Mutations in an antibody Fv directed at a Sulfurimonas DUF2958 protein

The target was a DUF2958 domain-containing protein from Sulfurimonas: MQLMTKELEKIIPAMYSDEDTKLENKTVYTKFFIHNWMWWILEYSKEDRLFFAYVQGQSDELGYVSLDELENLEVNGLRVERDLHFAPTRYGDIKELKC

Starting Fv (each chain numbered sequentially, with H: and L: marking heavy and light residues and target residues unprefixed): VH: EVKLEESGGGLVQPGGSMKLSCAASGFKSKILILDWVRQSPEKGLEWVAEIKHLYYSTAIHYAESVKGRFTVSRDDSKSSVYLQMNSLRAEDTGIYYCSGRINNYWGQGTLVTVSA VL: QVVLTQSPGIMSASPGEKVTITCSASSSVIYFYWFQQKPGTSPKLWIYSISTLASGVPARFRGSGSGTSYSLTISRMEAEDAATYYCQQRDSYPFTFGGGTKLEIK

Modelled complex:
Amino acid sequence: MQLMTKELEKIIPAMYSDEDTKLENKTVYTKFFIHNWMWWILEYSKEDRLFFAYVQGQSDELGYVSLDELENLEVNGLRVERDLHFAPTRYGDIKELKC
Amino acid sequence: EVKLEESGGGLVQPGGSMKLSCAASGFKSKILILDWVRQSPEKGLEWVAEIKHLYYSTAIHYAESVKGRFTVSRDDSKSSVYLQMNSLRAEDTGIYYCSGRINNYWGQGTLVTVSA
Amino acid sequence: QVVLTQSPGIMSASPGEKVTITCSASSSVIYFYWFQQKPGTSPKLWIYSISTLASGVPARFRGSGSGTSYSLTISRMEAEDAATYYCQQRDSYPFTFGGGTKLEIK
Repeated sequence: MQLMTKELEKIIPAMYSDEDTKLENKTVYTKFFIHNWMWWILEYSKEDRLFFAYVQGQSDELGYVSLDELENLEVNGLRVERDLHFAPTRYGDIKELKC
Repeated sequence: EVKLEESGGGLVQPGGSMKLSCAASGFKSKILILDWVRQSPEKGLEWVAEIKHLYYSTAIHYAESVKGRFTVSRDDSKSSVYLQMNSLRAEDTGIYYCSGRINNYWGQGTLVTVSA
Repeated sequence: QVVLTQSPGIMSASPGEKVTITCSASSSVIYFYWFQQKPGTSPKLWIYSISTLASGVPARFRGSGSGTSYSLTISRMEAEDAATYYCQQRDSYPFTFGGGTKLEIK
């Protein structure tokens, strides 16, 4: 499945483009997942193919993840998927993310 | 040319202190994640610390063997990351590398020798 | 912490031989990496995301595995492949390396 689409590329802000917005007021634009790992996508660098995201897995925290790494990850025949039912949502309004 | 360069290593007595520097140059974008990794004949490669720049905060994690003795900091105006090492022990002897972008870039290493 | 155990510690292979280096983890991981290091040089990222070759890595290399069992395979050993190989996990802090496998050419 395609993780990064042209539509998402148009709407997801560039890395560092809005450093003054508090995290709770940032928008999560999409969510990637594979089983118990989840990436809540906030910003994207097209040049570096790098996401700024809240990462949930073994240690839940803000971080960065490579689009190349996500596209190439395969675990027991499963690949990373994009949540097609997720609409862009304010970070502070997402129950799974503790503010 | 993309480059990471460590400096500041040398000979130090047990209990002493030393500060290592990692200078980044030639990168088109800011180094957001940087690891310190050390190497010795006895232990091979050993992850030491990571600093993440999250612009809301800075997240820093340490290996248990150095926690409380080592401190990582960064100076973005100089494109540099530092490793302050205190209360040094013989076991801290090794080549110290800085490594960026999830270990995709490595410096050449700087030797730290802790010996009486 | 996740302990990575590499096997063998040292091995030799003749040109053209298939080489397999293994790395086992004390608990299940998905962020898994391999590094190549030659004497007097820094480690180089060799394989990321379990099976993806880093830029410039020859196609004779392969990474595979899941859960707690991972391997690096060279389909046909070449002299330039003589090096020490390290596995690493980045699922959880501390990010641990395996003990290394020194691969020598016969």

All structures and outcomes were computed rather than measured, with each mutation's effect inferred from the predicted interface.

1. Compared with the starting design, the binder carrying H:p.Tyr55Asn showed a loss of predicted affinity. In CDR-H2, H:Tyr55 had rested against target Tyr16, Glu19, Lys26 and Phe52 and hydrogen-bonded to Glu43. The variant could not be placed reliably, so its contacts offered no explanation, and tyrosine stayed.

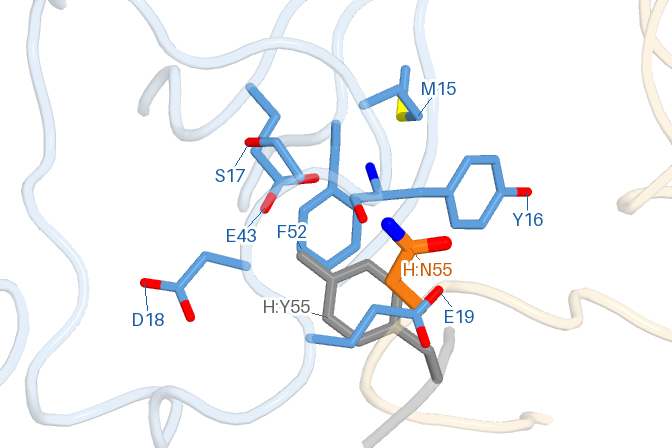
H:p.Tyr55Asn laid onto the earlier pose near Tyr16, Glu19, Glu43 and Phe52, with the old side chain gray, the new one orange and target residues blue. Here and below, any dashes link polar atoms that lie close in one sampled model; the discussion ignores those that don't recur across predictions.

2. Once L:p.Tyr31Phe was in the sequence, predicted affinity was much higher. This CDR-L1 ring lost its hydrogen bond to target Trp39 but still lay against Trp37 and Trp39, and both it and L:Ser49 now reached Leu73. This hydrophobic patch probably suited a ring with no hydroxyl to strip of water. The variant became the best design so far.

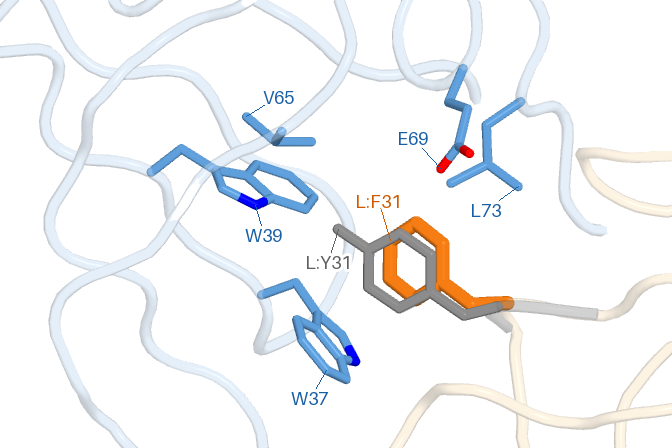
L:p.Tyr31Phe beside target Trp37, Trp39 and Leu73.

3. Variant H:p.Ile102Trp, modelled against the target, gave essentially no change in affinity. The CDR-H3 indole kept isoleucine's contact with Leu50 and extended to Tyr64, Val65 and Ser66. The broader contact brought no evident benefit, and the mutation was dropped.

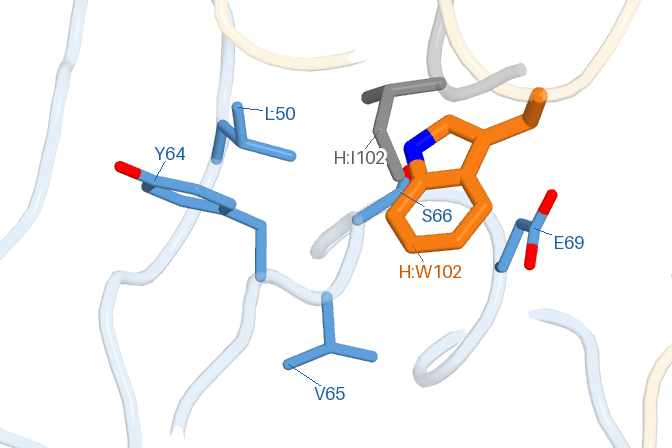
H:p.Ile102Trp with target Leu50, Tyr64, Val65 and Ser66.

4. Predicted affinity after H:p.Tyr55Asp stood about level with that of the best design so far. Aspartate still touched Glu19 and Phe52 but gave up the hydrogen bonds to Glu43 and the Tyr16 backbone. A new salt bridge to Lys26 may have offset those losses and the repulsion from nearby Glu43. Tyrosine was retained.

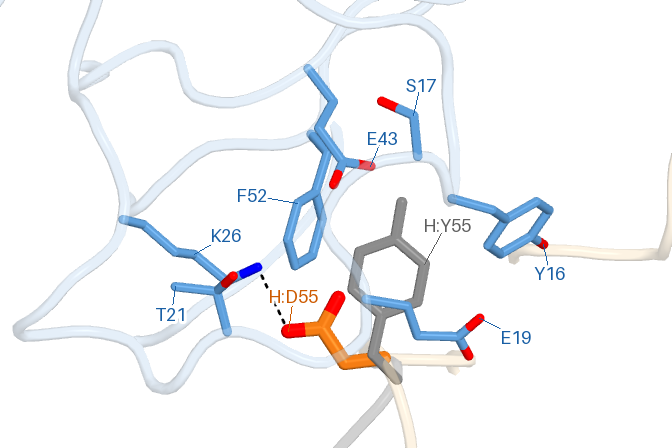
H:p.Tyr55Asp among target Tyr16, Glu19, Lys26, Glu43 and Phe52.

5. The computed binding outcome for L:p.Asp91Phe, relative to the best design so far, was a large loss. Both CDR-L3 side chains met Trp37. Elsewhere, L:Ile50 left Leu73, and hydrogen bonds from L:Ser66 to Asn76 and from H:Lys52 to the Leu62 backbone disappeared. The nonpolar replacement may have shifted how the Fv sat, and it was rejected.

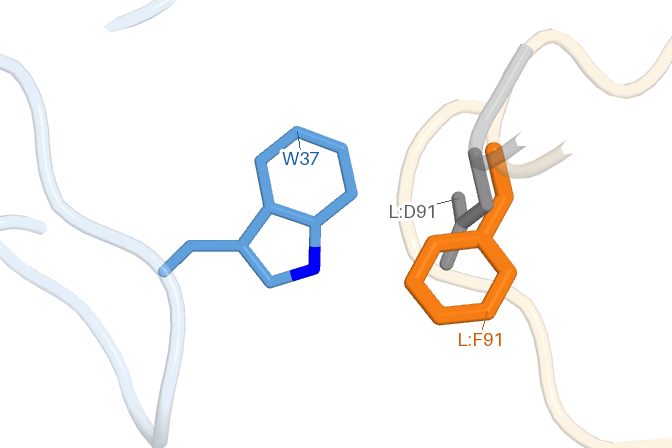
L:p.Asp91Phe beside target Trp37.

6. With L:p.Tyr48Met swapped in, the Fv ended up a weaker predicted binder. The framework tyrosine had lain against Asp68 and Glu69 in a target helix, whereas methionine found no stable partner. Neighbouring L:Ser49 also lost its hydrogen bond to the Glu69 backbone, suggesting that the ring braced this region. Tyrosine was kept.

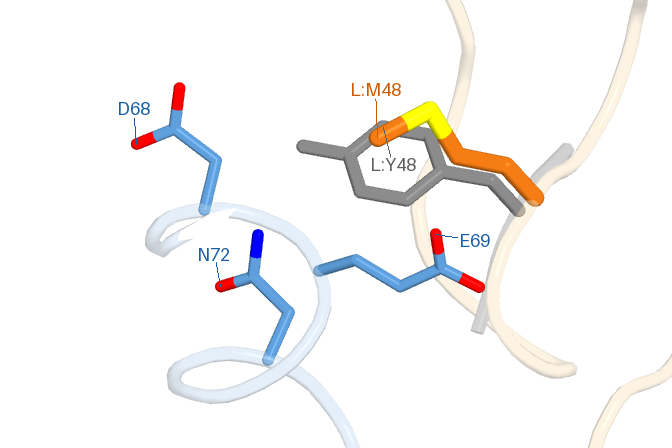
L:p.Tyr48Met near target Asp68, Glu69 and Asn72.

7. Compared with the best design so far, the binder carrying L:p.Ser49His showed a large loss of predicted affinity. The CDR-L2 serine had hydrogen-bonded to the Glu69 backbone and touched Asn72 and Leu73. Histidine still bonded to Glu69 and met Leu73, but L:Tyr33 and L:Tyr48 lost their packing against Glu69, as did L:Ile50 against Leu73. The ring probably crowded the helix, and serine stayed.

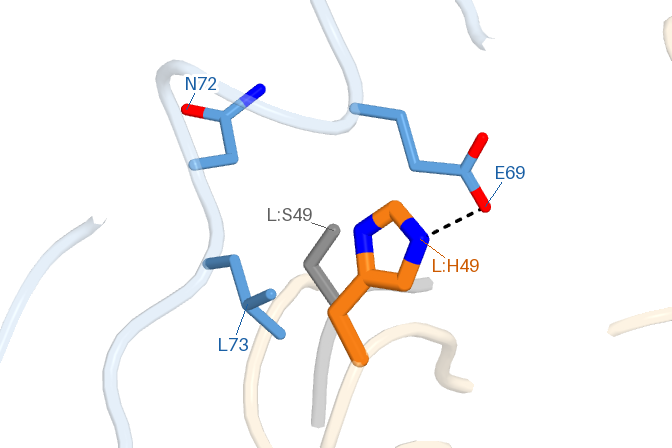
L:p.Ser49His with target Glu69, Asn72 and Leu73.

8. Once H:p.Leu54Val was in place, modelled affinity was essentially unchanged. Valine preserved this CDR-H2 position's contact with Leu62 and added Phe52. A smaller aliphatic side chain apparently served as well on these target strands, but it was not adopted.

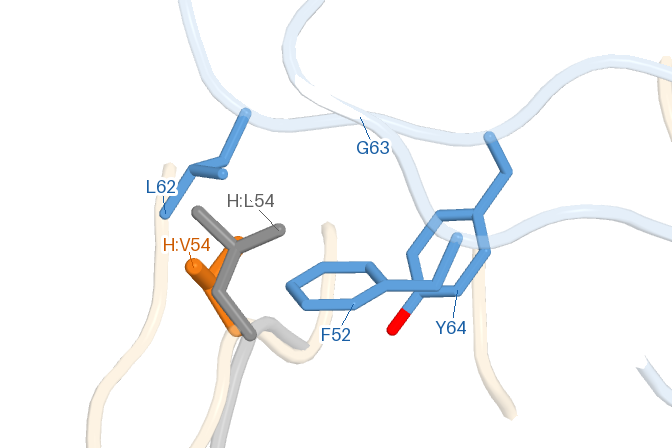
H:p.Leu54Val near target Phe52, Leu62 and Tyr64.

9. Variant H:p.Lys30Gln gave no appreciable change in predicted affinity. The CDR-H1 lysine had leaned on Tyr16, which glutamine only grazed, while H:Leu54 gained contact with Tyr64. The positive charge seemed dispensable, although lysine remained.

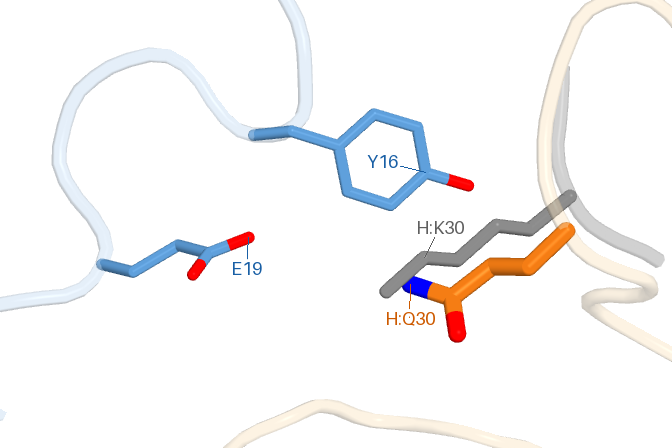
H:p.Lys30Gln beside target Tyr16 and Glu19.

10. Computed affinity after H:p.Ser29Thr stood roughly level with that of the best design so far. In CDR-H1, serine's hydrogen bond to Asp48 gave way to a glancing contact. That bond probably contributed little, as is common where water can substitute. Serine was kept.

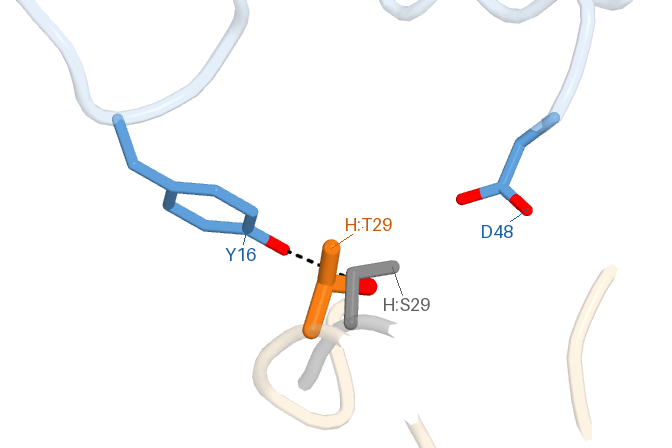
H:p.Ser29Thr with target Tyr16 and Asp48.

11. The predicted binding outcome for L:p.Ser92Lys was neutral. Lysine only brushed Gln58, against which serine had rested, but its CDR-L3 neighbours may have compensated: the backbones of L:Arg90 and L:Asp91 formed hydrogen bonds to Gln58, and L:Tyr93 settled against it. The mutation was left out.

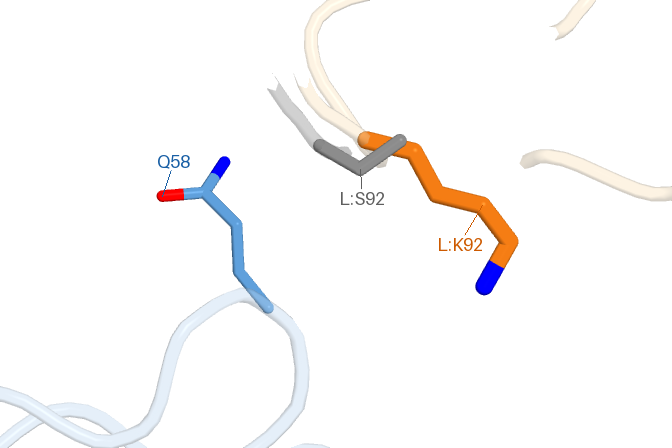
L:p.Ser92Lys beside target Gln58.

12. Swapping in L:p.Asp91Met left a much weaker predicted binder. Methionine touched Trp37 as aspartate had, yet the L:Ile50 contact with Leu73 and the L:Ser66 hydrogen bond to Asn76 were lost again. A flexible nonpolar side chain seemed to unsettle the light chain much as phenylalanine had, and it was discarded.

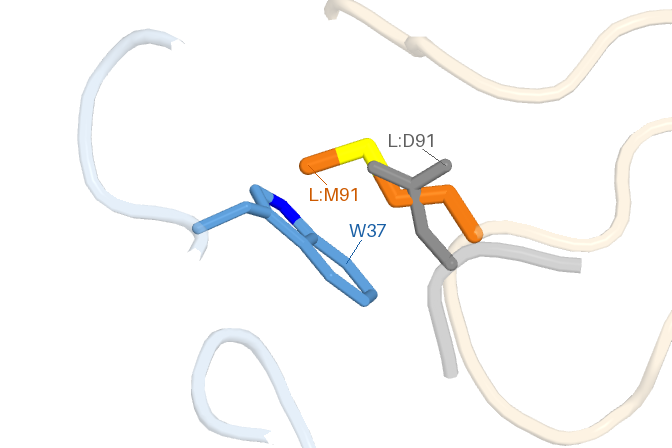
L:p.Asp91Met next to target Trp37.

13. Against the best design so far, the binder carrying L:p.Tyr48Ser showed a loss of modelled affinity. Serine made no lasting contact in place of the ring's packing against Asp68 and Glu69. As with methionine, the L:Ser49 bond to the Glu69 backbone vanished, which supported a bracing role for the framework tyrosine. It was retained.

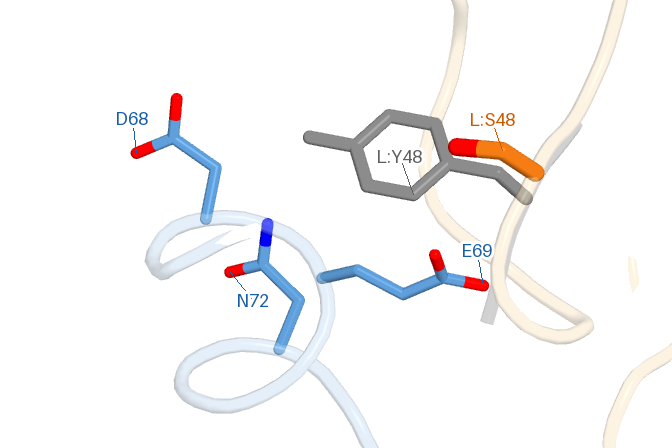
L:p.Tyr48Ser near target Asp68, Glu69 and Asn72.

14. With H:p.Ile33Met in the sequence, expected affinity was about the same. Both CDR-H1 residues lay against Tyr64, which appeared to accept either a branched or an unbranched hydrophobic partner. Isoleucine stayed.

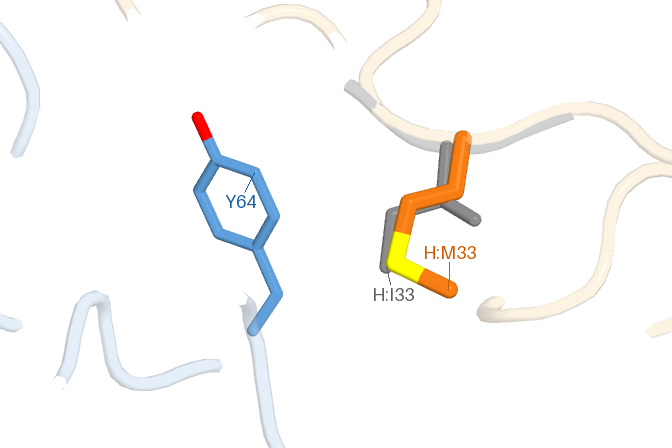
H:p.Ile33Met beside target Tyr64.

15. Variant L:p.Asp91Val gave a loss in predicted affinity. Contact with Trp37 persisted, and L:Ile50 again parted from Leu73. The L:Ser66 bond to Asn76 survived, perhaps explaining why valine cost less than the larger replacements. Aspartate was kept, and its small size and polarity may both have mattered.

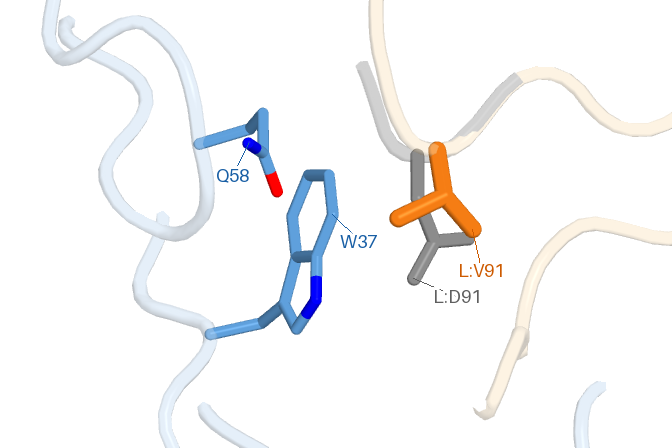
L:p.Asp91Val with target Trp37 and Gln58.

16. Modelled affinity after H:p.Ile102His stood about level with that of the best design so far. Histidine gave up Leu50 and only skimmed Tyr64 and Glu69. Taken with the tryptophan trial, this suggested that packing at this CDR-H3 position mattered little. Isoleucine remained.

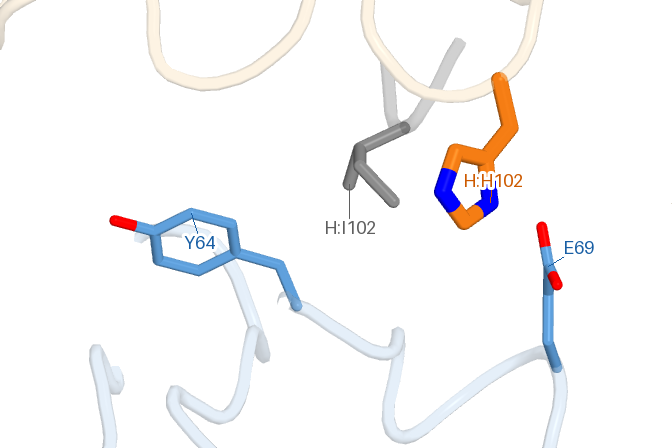
H:p.Ile102His near target Tyr64 and Glu69, with the old binder laid onto the new pose.

17. The computed binding outcome for H:p.Tyr55Pro, relative to the best design so far, was a gain. Proline gave up tyrosine's hydrogen bonds and its contacts with Glu19, Lys26 and Glu43, and nestled among Tyr16, Phe52 and Tyr64. The H:His53 backbone gained a hydrogen bond to Tyr16, and H:Leu54 reached Phe52 and Gly63, although bonds from H:Lys52 to the Leu62 backbone and H:His61 to Glu61 were lost. Proline stacks well against aromatic rings and restricts the backbone, so it may have seated CDR-H2 in a way that asparagine and aspartate could not. The mutation was carried forward.

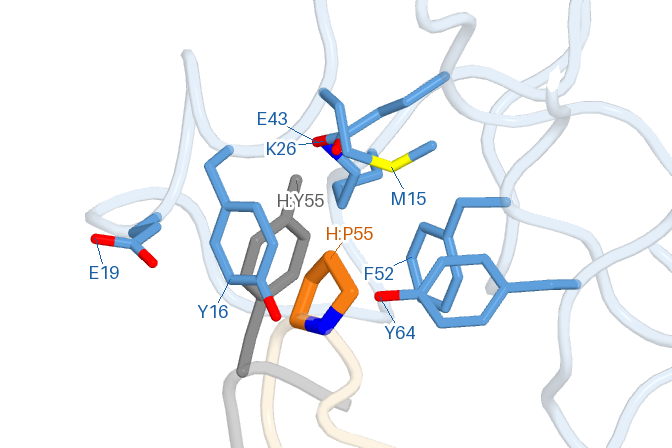
H:p.Tyr55Pro among target Tyr16, Glu43, Phe52 and Tyr64.

18. Once H:p.Lys52Gln was introduced, predicted affinity was essentially unchanged. This CDR-H2 position traded a salt bridge with Glu61 for contact with Tyr64 and a hydrogen bond to its backbone, while H:Tyr56 gained a bond to Lys26. The exchange apparently balanced out, and lysine was kept.

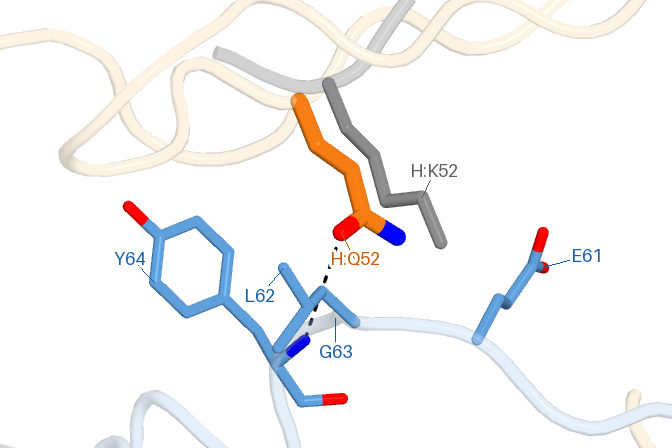
H:p.Lys52Gln with target Glu61, Leu62 and Tyr64.

The best design overall, L:p.Tyr31Phe/H:p.Tyr55Pro, had a confidently modelled interface and was predicted to bind far better than the start: VH: EVKLEESGGGLVQPGGSMKLSCAASGFKSKILILDWVRQSPEKGLEWVAEIKHLPYSTAIHYAESVKGRFTVSRDDSKSSVYLQMNSLRAEDTGIYYCSGRINNYWGQGTLVTVSA VL: QVVLTQSPGIMSASPGEKVTITCSASSSVIFFYWFQQKPGTSPKLWIYSISTLASGVPARFRGSGSGTSYSLTISRMEAEDAATYYCQQRDSYPFTFGGGTKLEIK

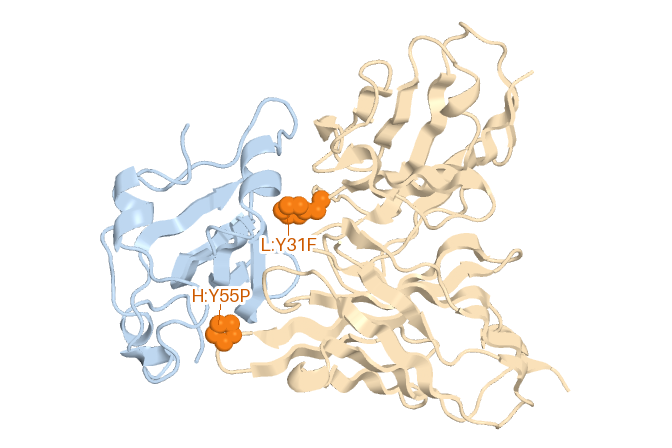
The final complex, with the target pale blue, the binder pale orange and the side chains of L:p.Tyr31Phe/H:p.Tyr55Pro as orange spheres.

The predictions favored nonpolar rings on two target patches: phenylalanine at L:31 against Trp37, Trp39 and Leu73, and proline at H:55 against Tyr16, Phe52 and Tyr64. Around the second patch, the hydrophobic alternatives tried at H:33 and H:54 served about equally. Along the helix bearing Glu69, the predictions favored tyrosine at L:48 and a small hydrogen-bonding serine at L:49, and beside Trp37 they preferred aspartate at L:91. Positions H:29, H:30, H:52, H:102 and L:92 tolerated the replacements tried without benefit. The changes to avoid, on these predictions, were hydrophobic residues at L:91, removal of the ring at L:48, added bulk at L:49 and asparagine at H:55.